# Mutating a nanobody against MJ0717

The target is the uncharacterized protein MJ0717 from Methanocaldococcus jannaschii: MIFNEYEEFCKKMDECIEKYKGKFGCIVTFNGFVREYDLKDGEKVPSKGMKIDEDILEKLKLVIEEAKNKFDVIDILFYHNTGFLSIGERIASIAVFARHRKEGFEALEYIINEMKKYH

The starting binder is a 122-residue nanobody: EVQLVESGGGLVQPGGSLTLSCAASGFTRSRIIRAWYRQAPGKKRELVAGITSDGSTIYMDSVKGRFTISRDNAKNSVYLQMNSLRAEDTAVYYCAAMEFDPTTLDDIANYWGQGTLVTVSS

Backbone model:
């Protein structure tokens, strides 16, 4: 499930923890934020923020569906911000509900790598 | 009421080609994600290919380079061109659609067609 409001992602986390009670052994999460610097030719430069098009949300919904097919995970919750993001703002939050940590880590890494293609 | 109708399934020899079509009607939103899933006997339904409203595509690894998803927005249709077919591609193929509103982002609906059988056999 994908979210553009962080509060709705958090509410759904609480709901899914109860819904899947006893079924998951771990929740693996990622939280990305805008750094104060970018890398340009291997060098740090001051960040001017980050522009994220709304189109990312449709692409990420497909990434979630593919990850559920590739990895034996229970569910995936995915928040992504859009518009212009200032330094320190949250870019994304991802939660993978998994029976065991190995598939949780593998799914999360896959999702992050696919997400970054649209940044 | 959203309706999805698949066509183009059938029997084909290994190495052959087939084009699946899915005509849709009844969408109330402008942003529609379209996809093809398949289900072989005794297996889970799996995503084959997906396409966003702006034309971005994704494919399962086993079909990359062999299958192509495309859409015709004027006809509300999505297509799956399947080339170099293999026995393991034998399945019932389902088209799927998700109406997408970036302001609410609720998973409002997954709509499914009834499926079309593809058999790859000598």
């Amino acid at each position: 499930m994908i979210f553009n409001e962080y509060e709705e992602f958090c509410k759904k986390m609480d709901e899914c923890i109860e819904k899947y009670k006893g079924k998951f052994g771990c929740i693996v999460t990622f939280n990305g934020f805008v750094r104060e610097y970018d890398l340009k030719d291997g060098e740090k430069v001051p960040s001017k923020g980050m522009k994220i098009d709304e189109d990312i949300l449709e692409k990420l919904k497909l990434v979630i569906e593919e990850a559920k097919n590739k990895f034996d995970v229970i569910d995936i919750l995915f928040y992504h911000n859009t518009g212009f993001l200032s330094i320190g703002e949250r870019i994304a939050s991802i939660a993978v509900f998994a029976r065991h940590r190995k598939e949780g880590f593998e799914a999360l890494e896959y999702i992050i790598n696919e997400m970054k293609k649209y940044h | 009421e959203v309706q999805l109708v698949e066509s183009g399934g059938g029997l084909v020899q290994p190495g052959g080609s087939l084009t699946l079509s899915c005509a849709a009607s009844g969408f109330t939103r402008s942003r529609i994600i379209r996809a093809w899933y398949r289900q072989a006997p005794g297996k889970k339904r799996e995503l084959v290919a997906g396409i966003t409203s702006d034309g971005s595509t994704i494919y399962m690894d086993s079909v990359k380079g062999r299958f192509t998803i495309s859409r015709d927005n004027a006809k509300n249709s999505v297509y799956l061109q399947m080339n170099s077919l293999r026995a393991e591609d034998t399945a019932v193929y389902y088209c799927a659609a998700m109406e997408f509103d970036p302001t609410t982002l609720d998973d409002i609906a997954n709509y499914w067609g009834q499926g079309t059988l593809v058999t790859v056999s000598s």

The site centres on a target helix, where Leu57, Leu62 and Val63 lie among acidic residues (Glu54, Asp55, Glu58, Glu65, Glu66) and basic ones (Lys59, Lys61, Lys70). The binder meets it with framework residues and its three loops, CDR1, CDR2 and CDR3, the last also reaching the target's N-terminal strand. Numbering is sequential along each chain, not an antibody scheme.

All structures and binding outcomes here are computed predictions, not measurements. Each design is built on, and compared with, the best so far, called the working design.

## 1. T104G, D106Y and D107Y

What is the verdict on T104G, D106Y and D107Y in CDR3? Beneficial, the prediction says, and this becomes the working design. Of the old residues, only Asp107 even grazes the target. Now Tyr106 rests on target Phe3 and Tyr107 on target Met1, while Gly104 makes no lasting contact. Aromatic rings plausibly suit this hydrophobic strand better than carboxylates, though no mutation is tested alone.

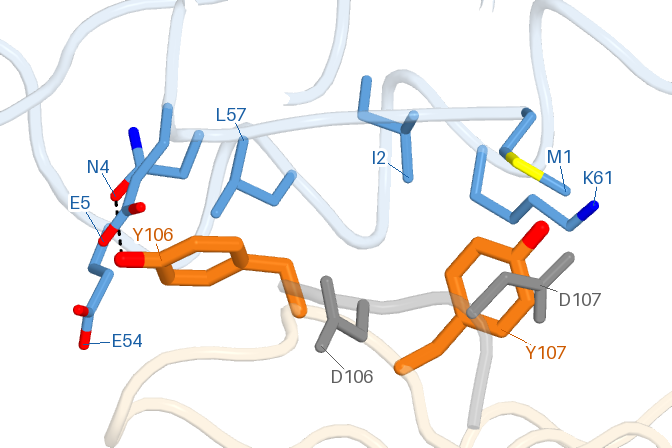
D106Y and D107Y near target Met1, Ile2 and Leu57, with the old binder overlaid on the new pose, old side chains gray, new ones orange and target residues blue. These views use one predicted model apiece and draw its polar contacts as dashes; a bond that most other predictions lack is treated as absent in the text.

## 2. F100K

Had the binder carried F100K in CDR3, would it hold the target more firmly? No, about as firmly in the model, so Phe100 stays. Its ring lies against target Leu57 and Glu58, whereas lysine only brushes target Glu54. Binder Arg31 gains contacts with target Glu54 and Asp55, which may offset the loss.

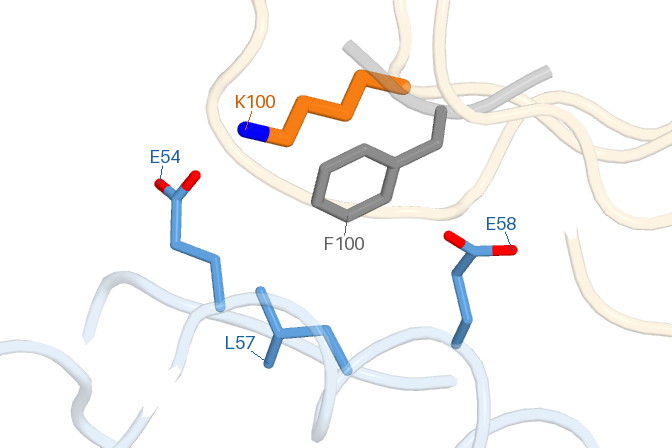
F100K beside target Glu54, Leu57 and Glu58.

## 3. R31H

Is R31H in CDR1 likely to strengthen binding? No, predicted binding is far weaker. Arg31 only skims target Glu54, Asp55 and Glu58, yet with histidine the binder cannot be placed reliably. Such light contacts hardly explain the drop, but a long, positive side chain may attract this acidic patch as a mostly neutral histidine cannot.

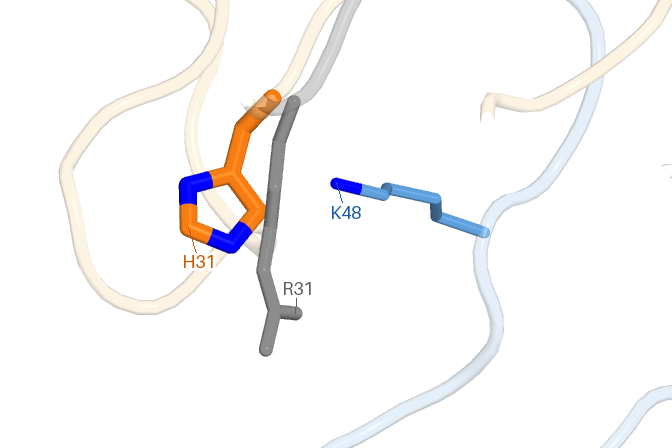
R31H with target Lys48, the old binder overlaid on the new pose.

## 4. D54G and M98F

In the model, do D54G in CDR2 and M98F in CDR3 tighten or loosen the complex? They loosen it. Glycine gives up Asp54's salt bridge to target Lys59, and Phe98 meets target Leu62 where methionine meets Lys61. The binder shifts, gaining hydrogen bonds through Arg45 and Thr52 but losing those from Tyr37 to target Glu65 and from Leu47 to target Asn69. Either mutation could be responsible.

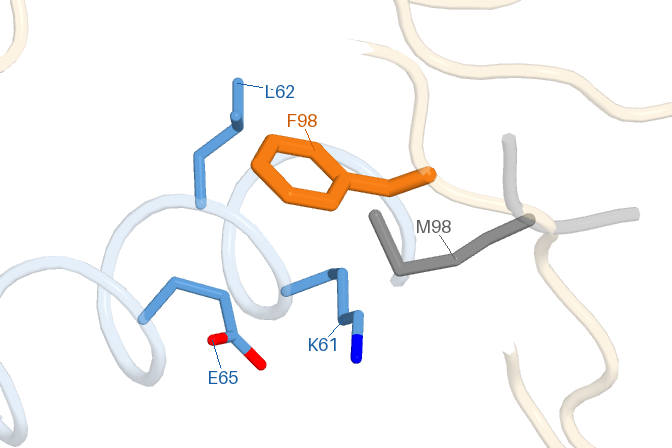
M98F beside target Lys61, Leu62 and Glu65.

## 5. R31H, S53N and Y106H

Would R31H, S53N and Y106H, one in each loop, help or hurt? They hurt badly in the prediction, leaving no dependable pose. They replace Ser53, which hydrogen-bonds to target Glu58, and Tyr106, which touches target Phe3. Since R31H is very damaging alone, little can be learned about its companions.

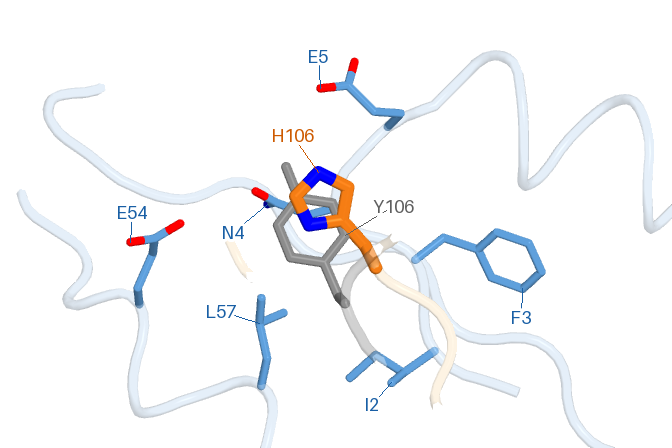
Y106H among target Ile2, Phe3, Asn4 and Leu57.

## 6. I32G, G50Y and M98D

What is the verdict on I32G, G50Y and M98D, again one per loop? Strongly detrimental in the model, with no settled pose. In the working design, Ile32 grazes target Glu58, Gly50 grazes target Leu62 and Met98 lies against target Lys61. A tyrosine may not fit in glycine's place, but the effects cannot be separated.

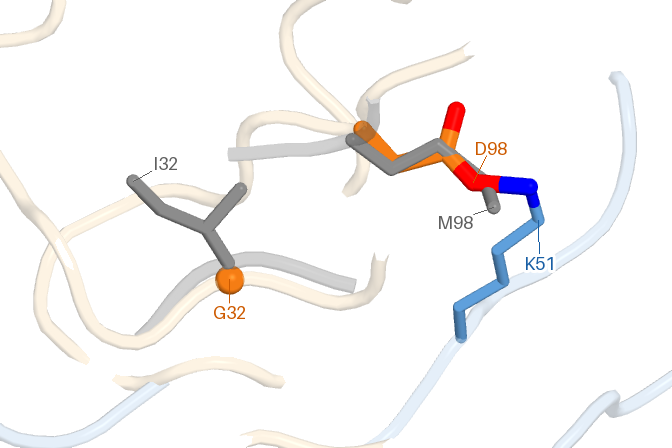
M98D and I32G with target Lys51, the old binder overlaid on the new pose.

## 7. S53T and Y106A

With S53T in CDR2 and Y106A in CDR3, would the binder hold on more firmly? No, its predicted grip is about the same, and neither is kept. Threonine retains serine's hydroxyl and its hydrogen bonds to target Glu58. Ala106 still reaches target Phe3 and adds Ile2, suggesting that the ring is dispensable. Binder Asp54 loses its salt bridge without evident net cost.

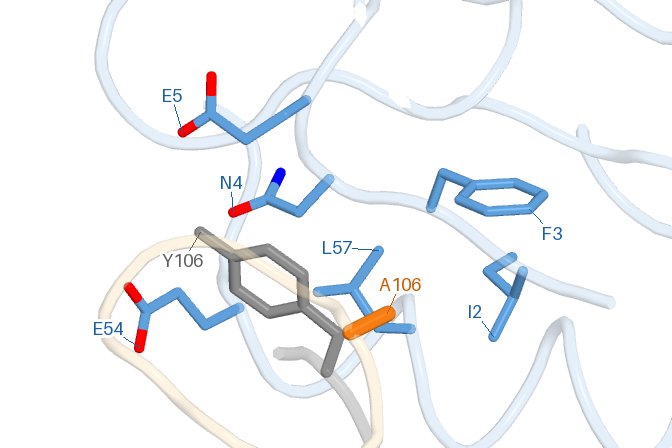
Y106A among target Ile2, Phe3, Asn4 and Leu57.

## 8. I58Y

Is I58Y in CDR2 likely to strengthen binding? No, it is predicted to be neutral, so Ile58 stays. Isoleucine touches target Leu62 and Glu66, while tyrosine adds a hydrogen bond to Glu66 but leaves Leu62. The polar gain may simply balance the hydrophobic loss.

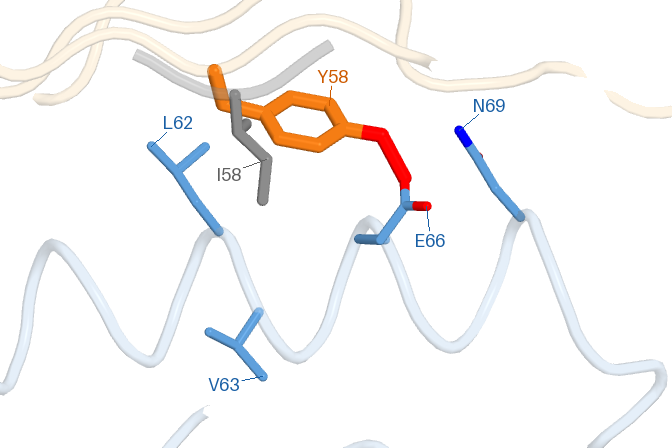
I58Y beside target Leu62, Val63, Glu66 and Asn69.

## 9. I32Y, I33H and S53H

Do I32Y and I33H in CDR1, with S53H in CDR2, tighten or loosen the modelled complex? They loosen it greatly, and its geometry becomes uncertain. All the old residues border target Glu58, with Ser53 hydrogen-bonding to it and Ile33 also covering target Lys61 and Leu62. The added rings may crowd this close fit.

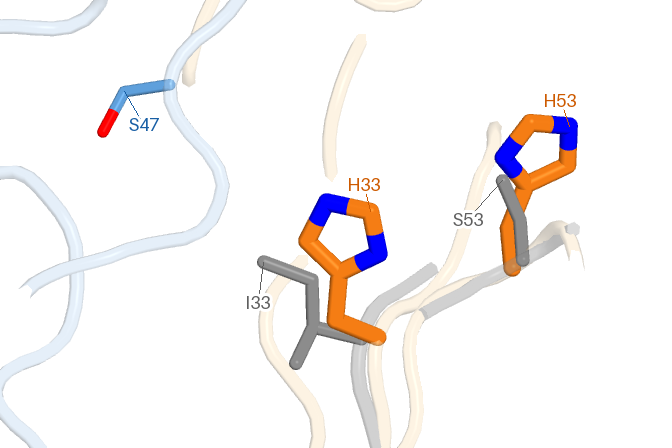
I33H and S53H with target Ser47, the old binder overlaid on the new pose.

## 10. I58R and F100L

Would I58R in CDR2 and F100L in CDR3 help or hurt? They are predicted to help, and both join the working design. Arg58 keeps isoleucine's contacts with target Leu62 and Glu66 and adds Val63. Its charged tip forms salt bridges with target Glu66 and Glu114 and a hydrogen bond with Tyr118. Binder Leu100 keeps target Leu57 but releases Glu58. The contacts point to arginine's mix of reach and charge, although its share is not isolated.

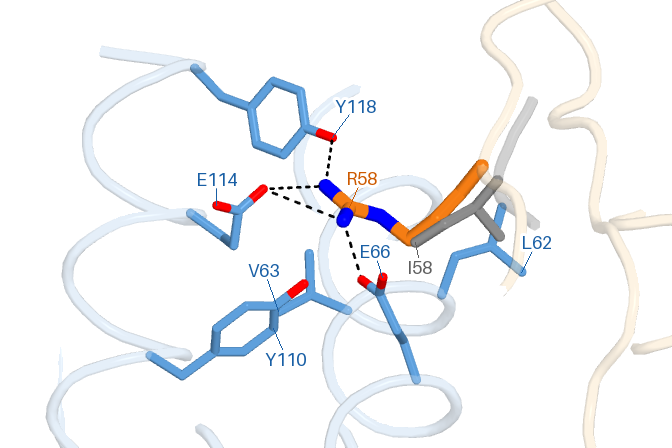
I58R among target Leu62, Val63, Glu66, Glu114 and Tyr118.

## 11. T52N, R58V and Y107V

What is the verdict on T52N and R58V in CDR2, with Y107V in CDR3? Highly detrimental as computed, with no trustworthy pose. Valine lacks the length and charge for Arg58's salt bridges. Also at stake are Thr52's contacts with target Glu58 and Lys59, and Tyr107's with target Ile2 and Lys61.

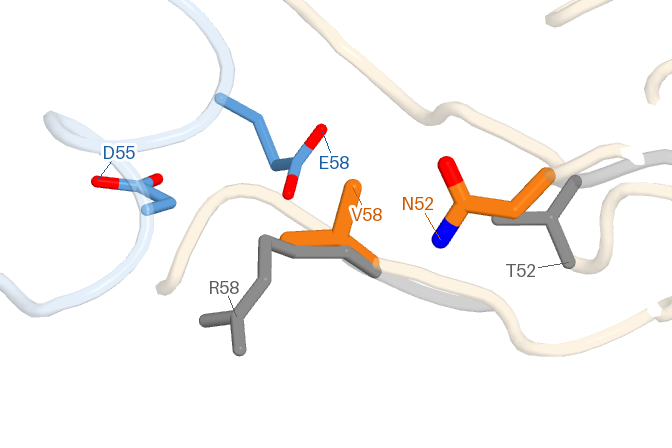
R58V and T52N with target Asp55 and Glu58, the old binder overlaid on the new pose.

## 12. D54Q and Y107I

Had the binder carried D54Q in CDR2 and Y107I in CDR3, would it hold more firmly? No, far less firmly in the model. Gln54 removes a like-charge pairing with target Asp55 but forfeits the salt bridge to target Lys59. Ile107 scarcely reaches target Lys61, where tyrosine covers both it and Ile2. Binder Arg31 also loses target Glu54, so several losses may add up.

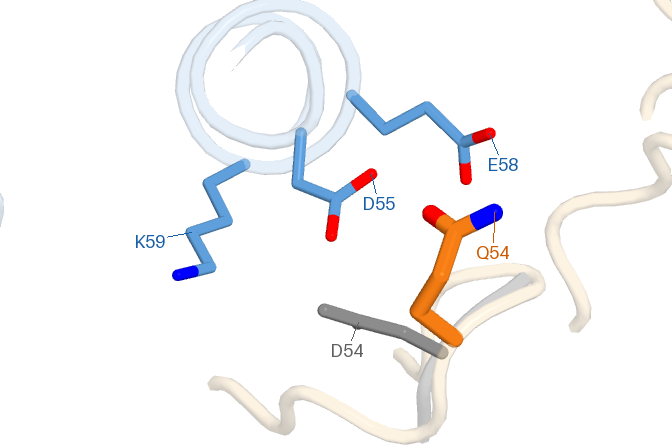
D54Q beside target Asp55, Glu58 and Lys59.

## 13. R31K, G50I and G104F

Are R31K, G50I and G104F, one per loop, likely to strengthen binding? No, they are expected to weaken it sharply. Arg31 forms salt bridges with target Glu54, Asp55 and Glu58, but lysine only with Asp55. Phe104 loses glycine's backbone hydrogen bond to target Asn4. Ile50 gains contact with target Leu62 and Glu65, yet its bulk may displace CDR2, since binder Thr52 and Ser56 leave target Lys59.

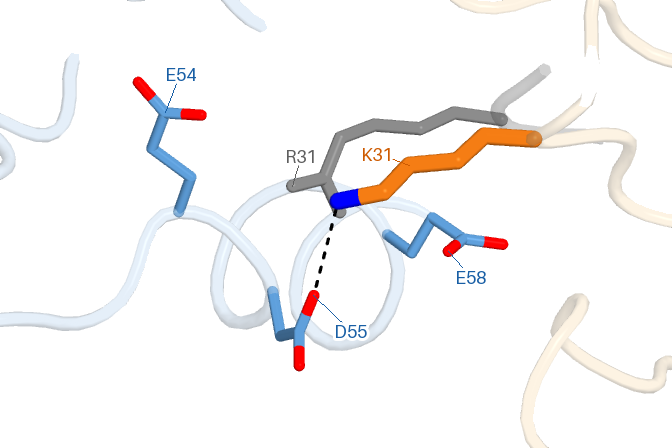
R31K beside target Glu54, Asp55 and Glu58.

## 14. R31K, M98F and L105G

Do R31K in CDR1, with M98F and L105G in CDR3, tighten or loosen the modelled complex? Neither, and none is kept. Lys31 retains a salt bridge to target Glu54, and Phe98 lies on target Lys61 as methionine does. Gly105 gives up leucine's packing against target Glu5 and Glu8, while binder Tyr106 finds new partners. R31K and M98F thus seem tolerable, casting suspicion on their companions in designs 13 and 4.

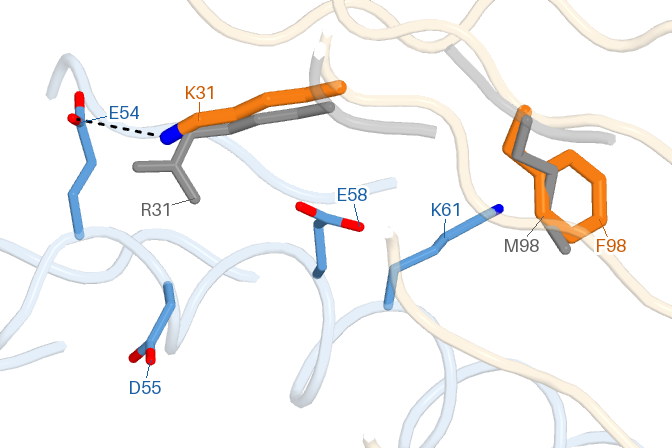
R31K and M98F beside target Glu54, Asp55, Glu58 and Lys61.

## 15. R58D and T103L

Would R58D in CDR2 and T103L in CDR3 help or hurt? They hurt predicted binding severely, and no convincing pose emerges. Thr103 only brushes target Glu5, so the likelier cause is the charge reversal, which would set an aspartate facing target Glu66 and Glu114.

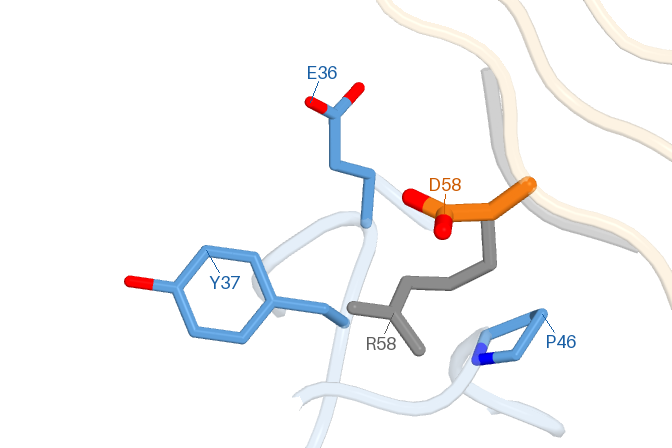
R58D with target Glu36, Tyr37 and Pro46, the old binder overlaid on the new pose.

## 16. I108D

What is the verdict on I108D in CDR3? Beneficial in the prediction, and it enters the working design. Ile108 has no stable target contact, whereas Asp108 rests against target Met1. The carboxylate may suit the positive amino terminus or help position the loop, but this modest contact does not settle why.

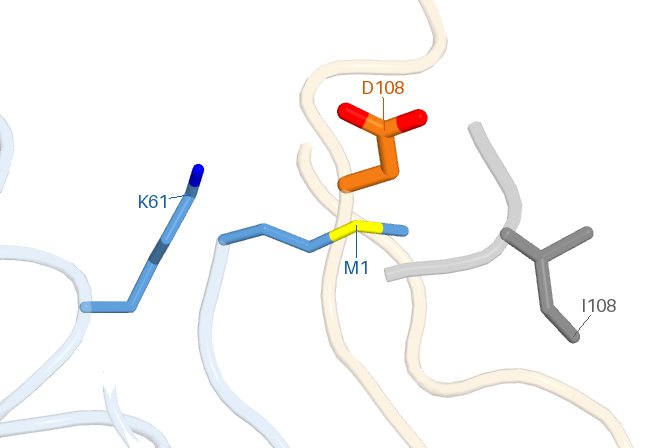
I108D near target Met1 and Lys61, the old binder overlaid on the new pose.

## 17. I33Y

With I33Y in CDR1, would the binder hold on more firmly? No, its computed hold is far weaker. Tyrosine keeps isoleucine's contacts with target Lys61 and Leu62 but loses Glu58. Binder Arg31 loses its salt bridge to that glutamate, and binder Tyr37 its hydrogen bond to target Glu65. The ring is probably too large for this central position.

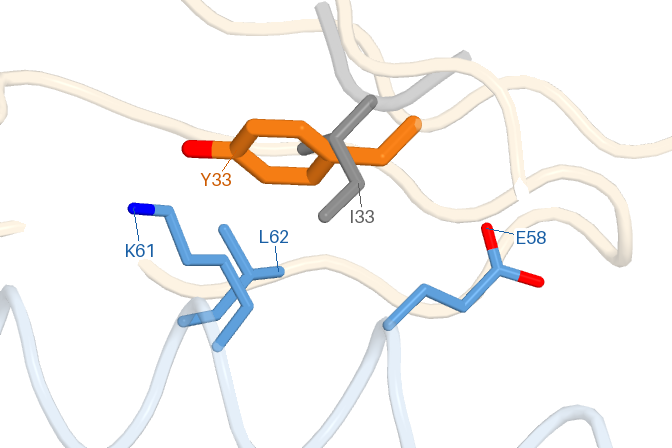
I33Y beside target Glu58, Lys61 and Leu62.

## 18. R31K, L105G and Y107E

Is R31K in CDR1, with L105G and Y107E in CDR3, likely to strengthen binding? No, the prediction is neutral, and the working design stands. Lys31 keeps the salt bridge to target Glu54 but not Glu58, Gly105 loses target Asn4, Glu5 and Glu8, and Glu107 trades tyrosine's broad packing for target Met1 and a backbone hydrogen bond to Lys61. Binder Tyr106 takes over the backbone pairing with target Ile2, perhaps compensating.

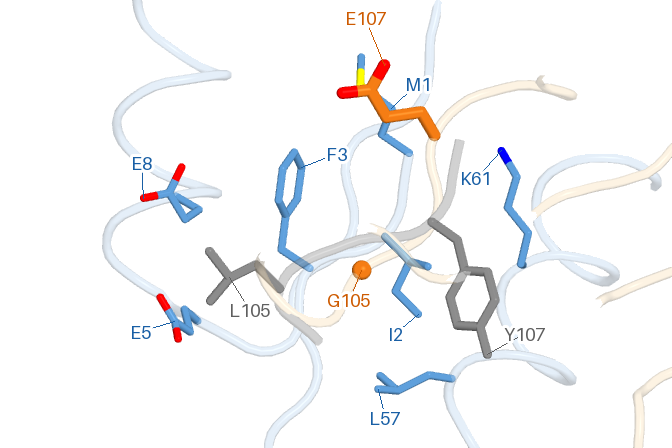
Y107E and L105G among target Met1, Ile2, Glu5, Glu8 and Lys61.

## 19. Y107E

In the model, does Y107E alone tighten or loosen the complex? Neither, so Tyr107 stays. Tyrosine pairs with the backbone of target Ile2 and lies against Ile2, Leu57, Glu58 and Lys61. Glutamate instead touches target Met1 and forms a salt bridge with target Lys12, though close to the like-charged Glu15. This part of CDR3 apparently has alternative ways to sit.

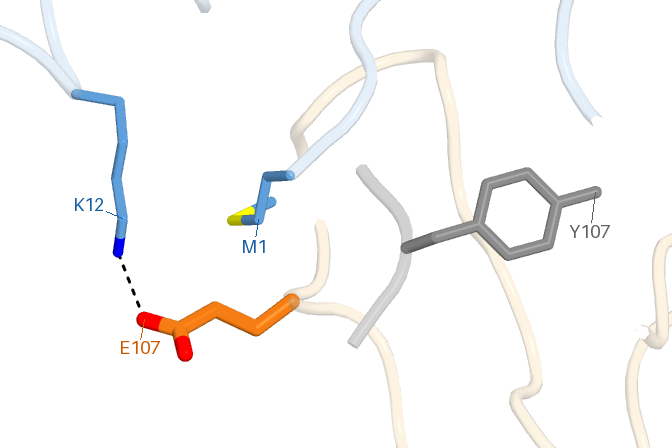
Y107E near target Met1 and Lys12, the old binder overlaid on the new pose.

## What this target wants from a binder

Design 16 is the best overall, with a confidently modelled interface and far better predicted binding than the start. It carries I58R, F100L, T104G, D106Y, D107Y and I108D: EVQLVESGGGLVQPGGSLTLSCAASGFTRSRIIRAWYRQAPGKKRELVAGITSDGSTRYMDSVKGRFTISRDNAKNSVYLQMNSLRAEDTAVYYCAAMELDPTGLYYDANYWGQGTLVTVSS

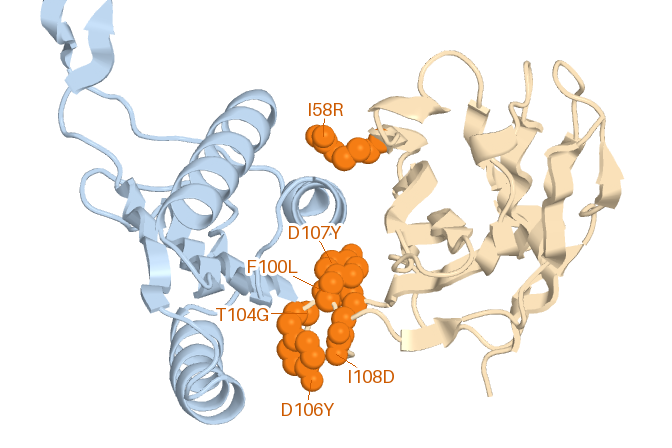
The final complex, with the target pale blue, the binder pale orange and side chains that differ from the start as orange spheres.

Along the target helix, the predictions favor a compact centre flanked by positive charge. Binder position 31 suits arginine, or apparently lysine, facing target Glu54 and Glu58. Position 58 suits arginine, which crosses target Leu62 and Val63 to reach Glu66, Glu114 and Tyr118. Between them, the predictions favor isoleucine at 33 and a small hydroxyl side chain at 53. Binder Tyr37, Leu47 and Asp61 add framework contacts, but remain untested.

At the target's N-terminal strand, the predictions favor binder Asp108 and, as a group, Gly104, Tyr106 and Tyr107. CDR3 is fairly forgiving, with neutral alternatives at 98, 100, 105, 106 and 107.

They argue most directly against histidine at binder position 31 and tyrosine at 33. On the weaker evidence of combined mutations, they also disfavor an acidic or short side chain at 58, bulk at Gly50 and replacement of Asp54.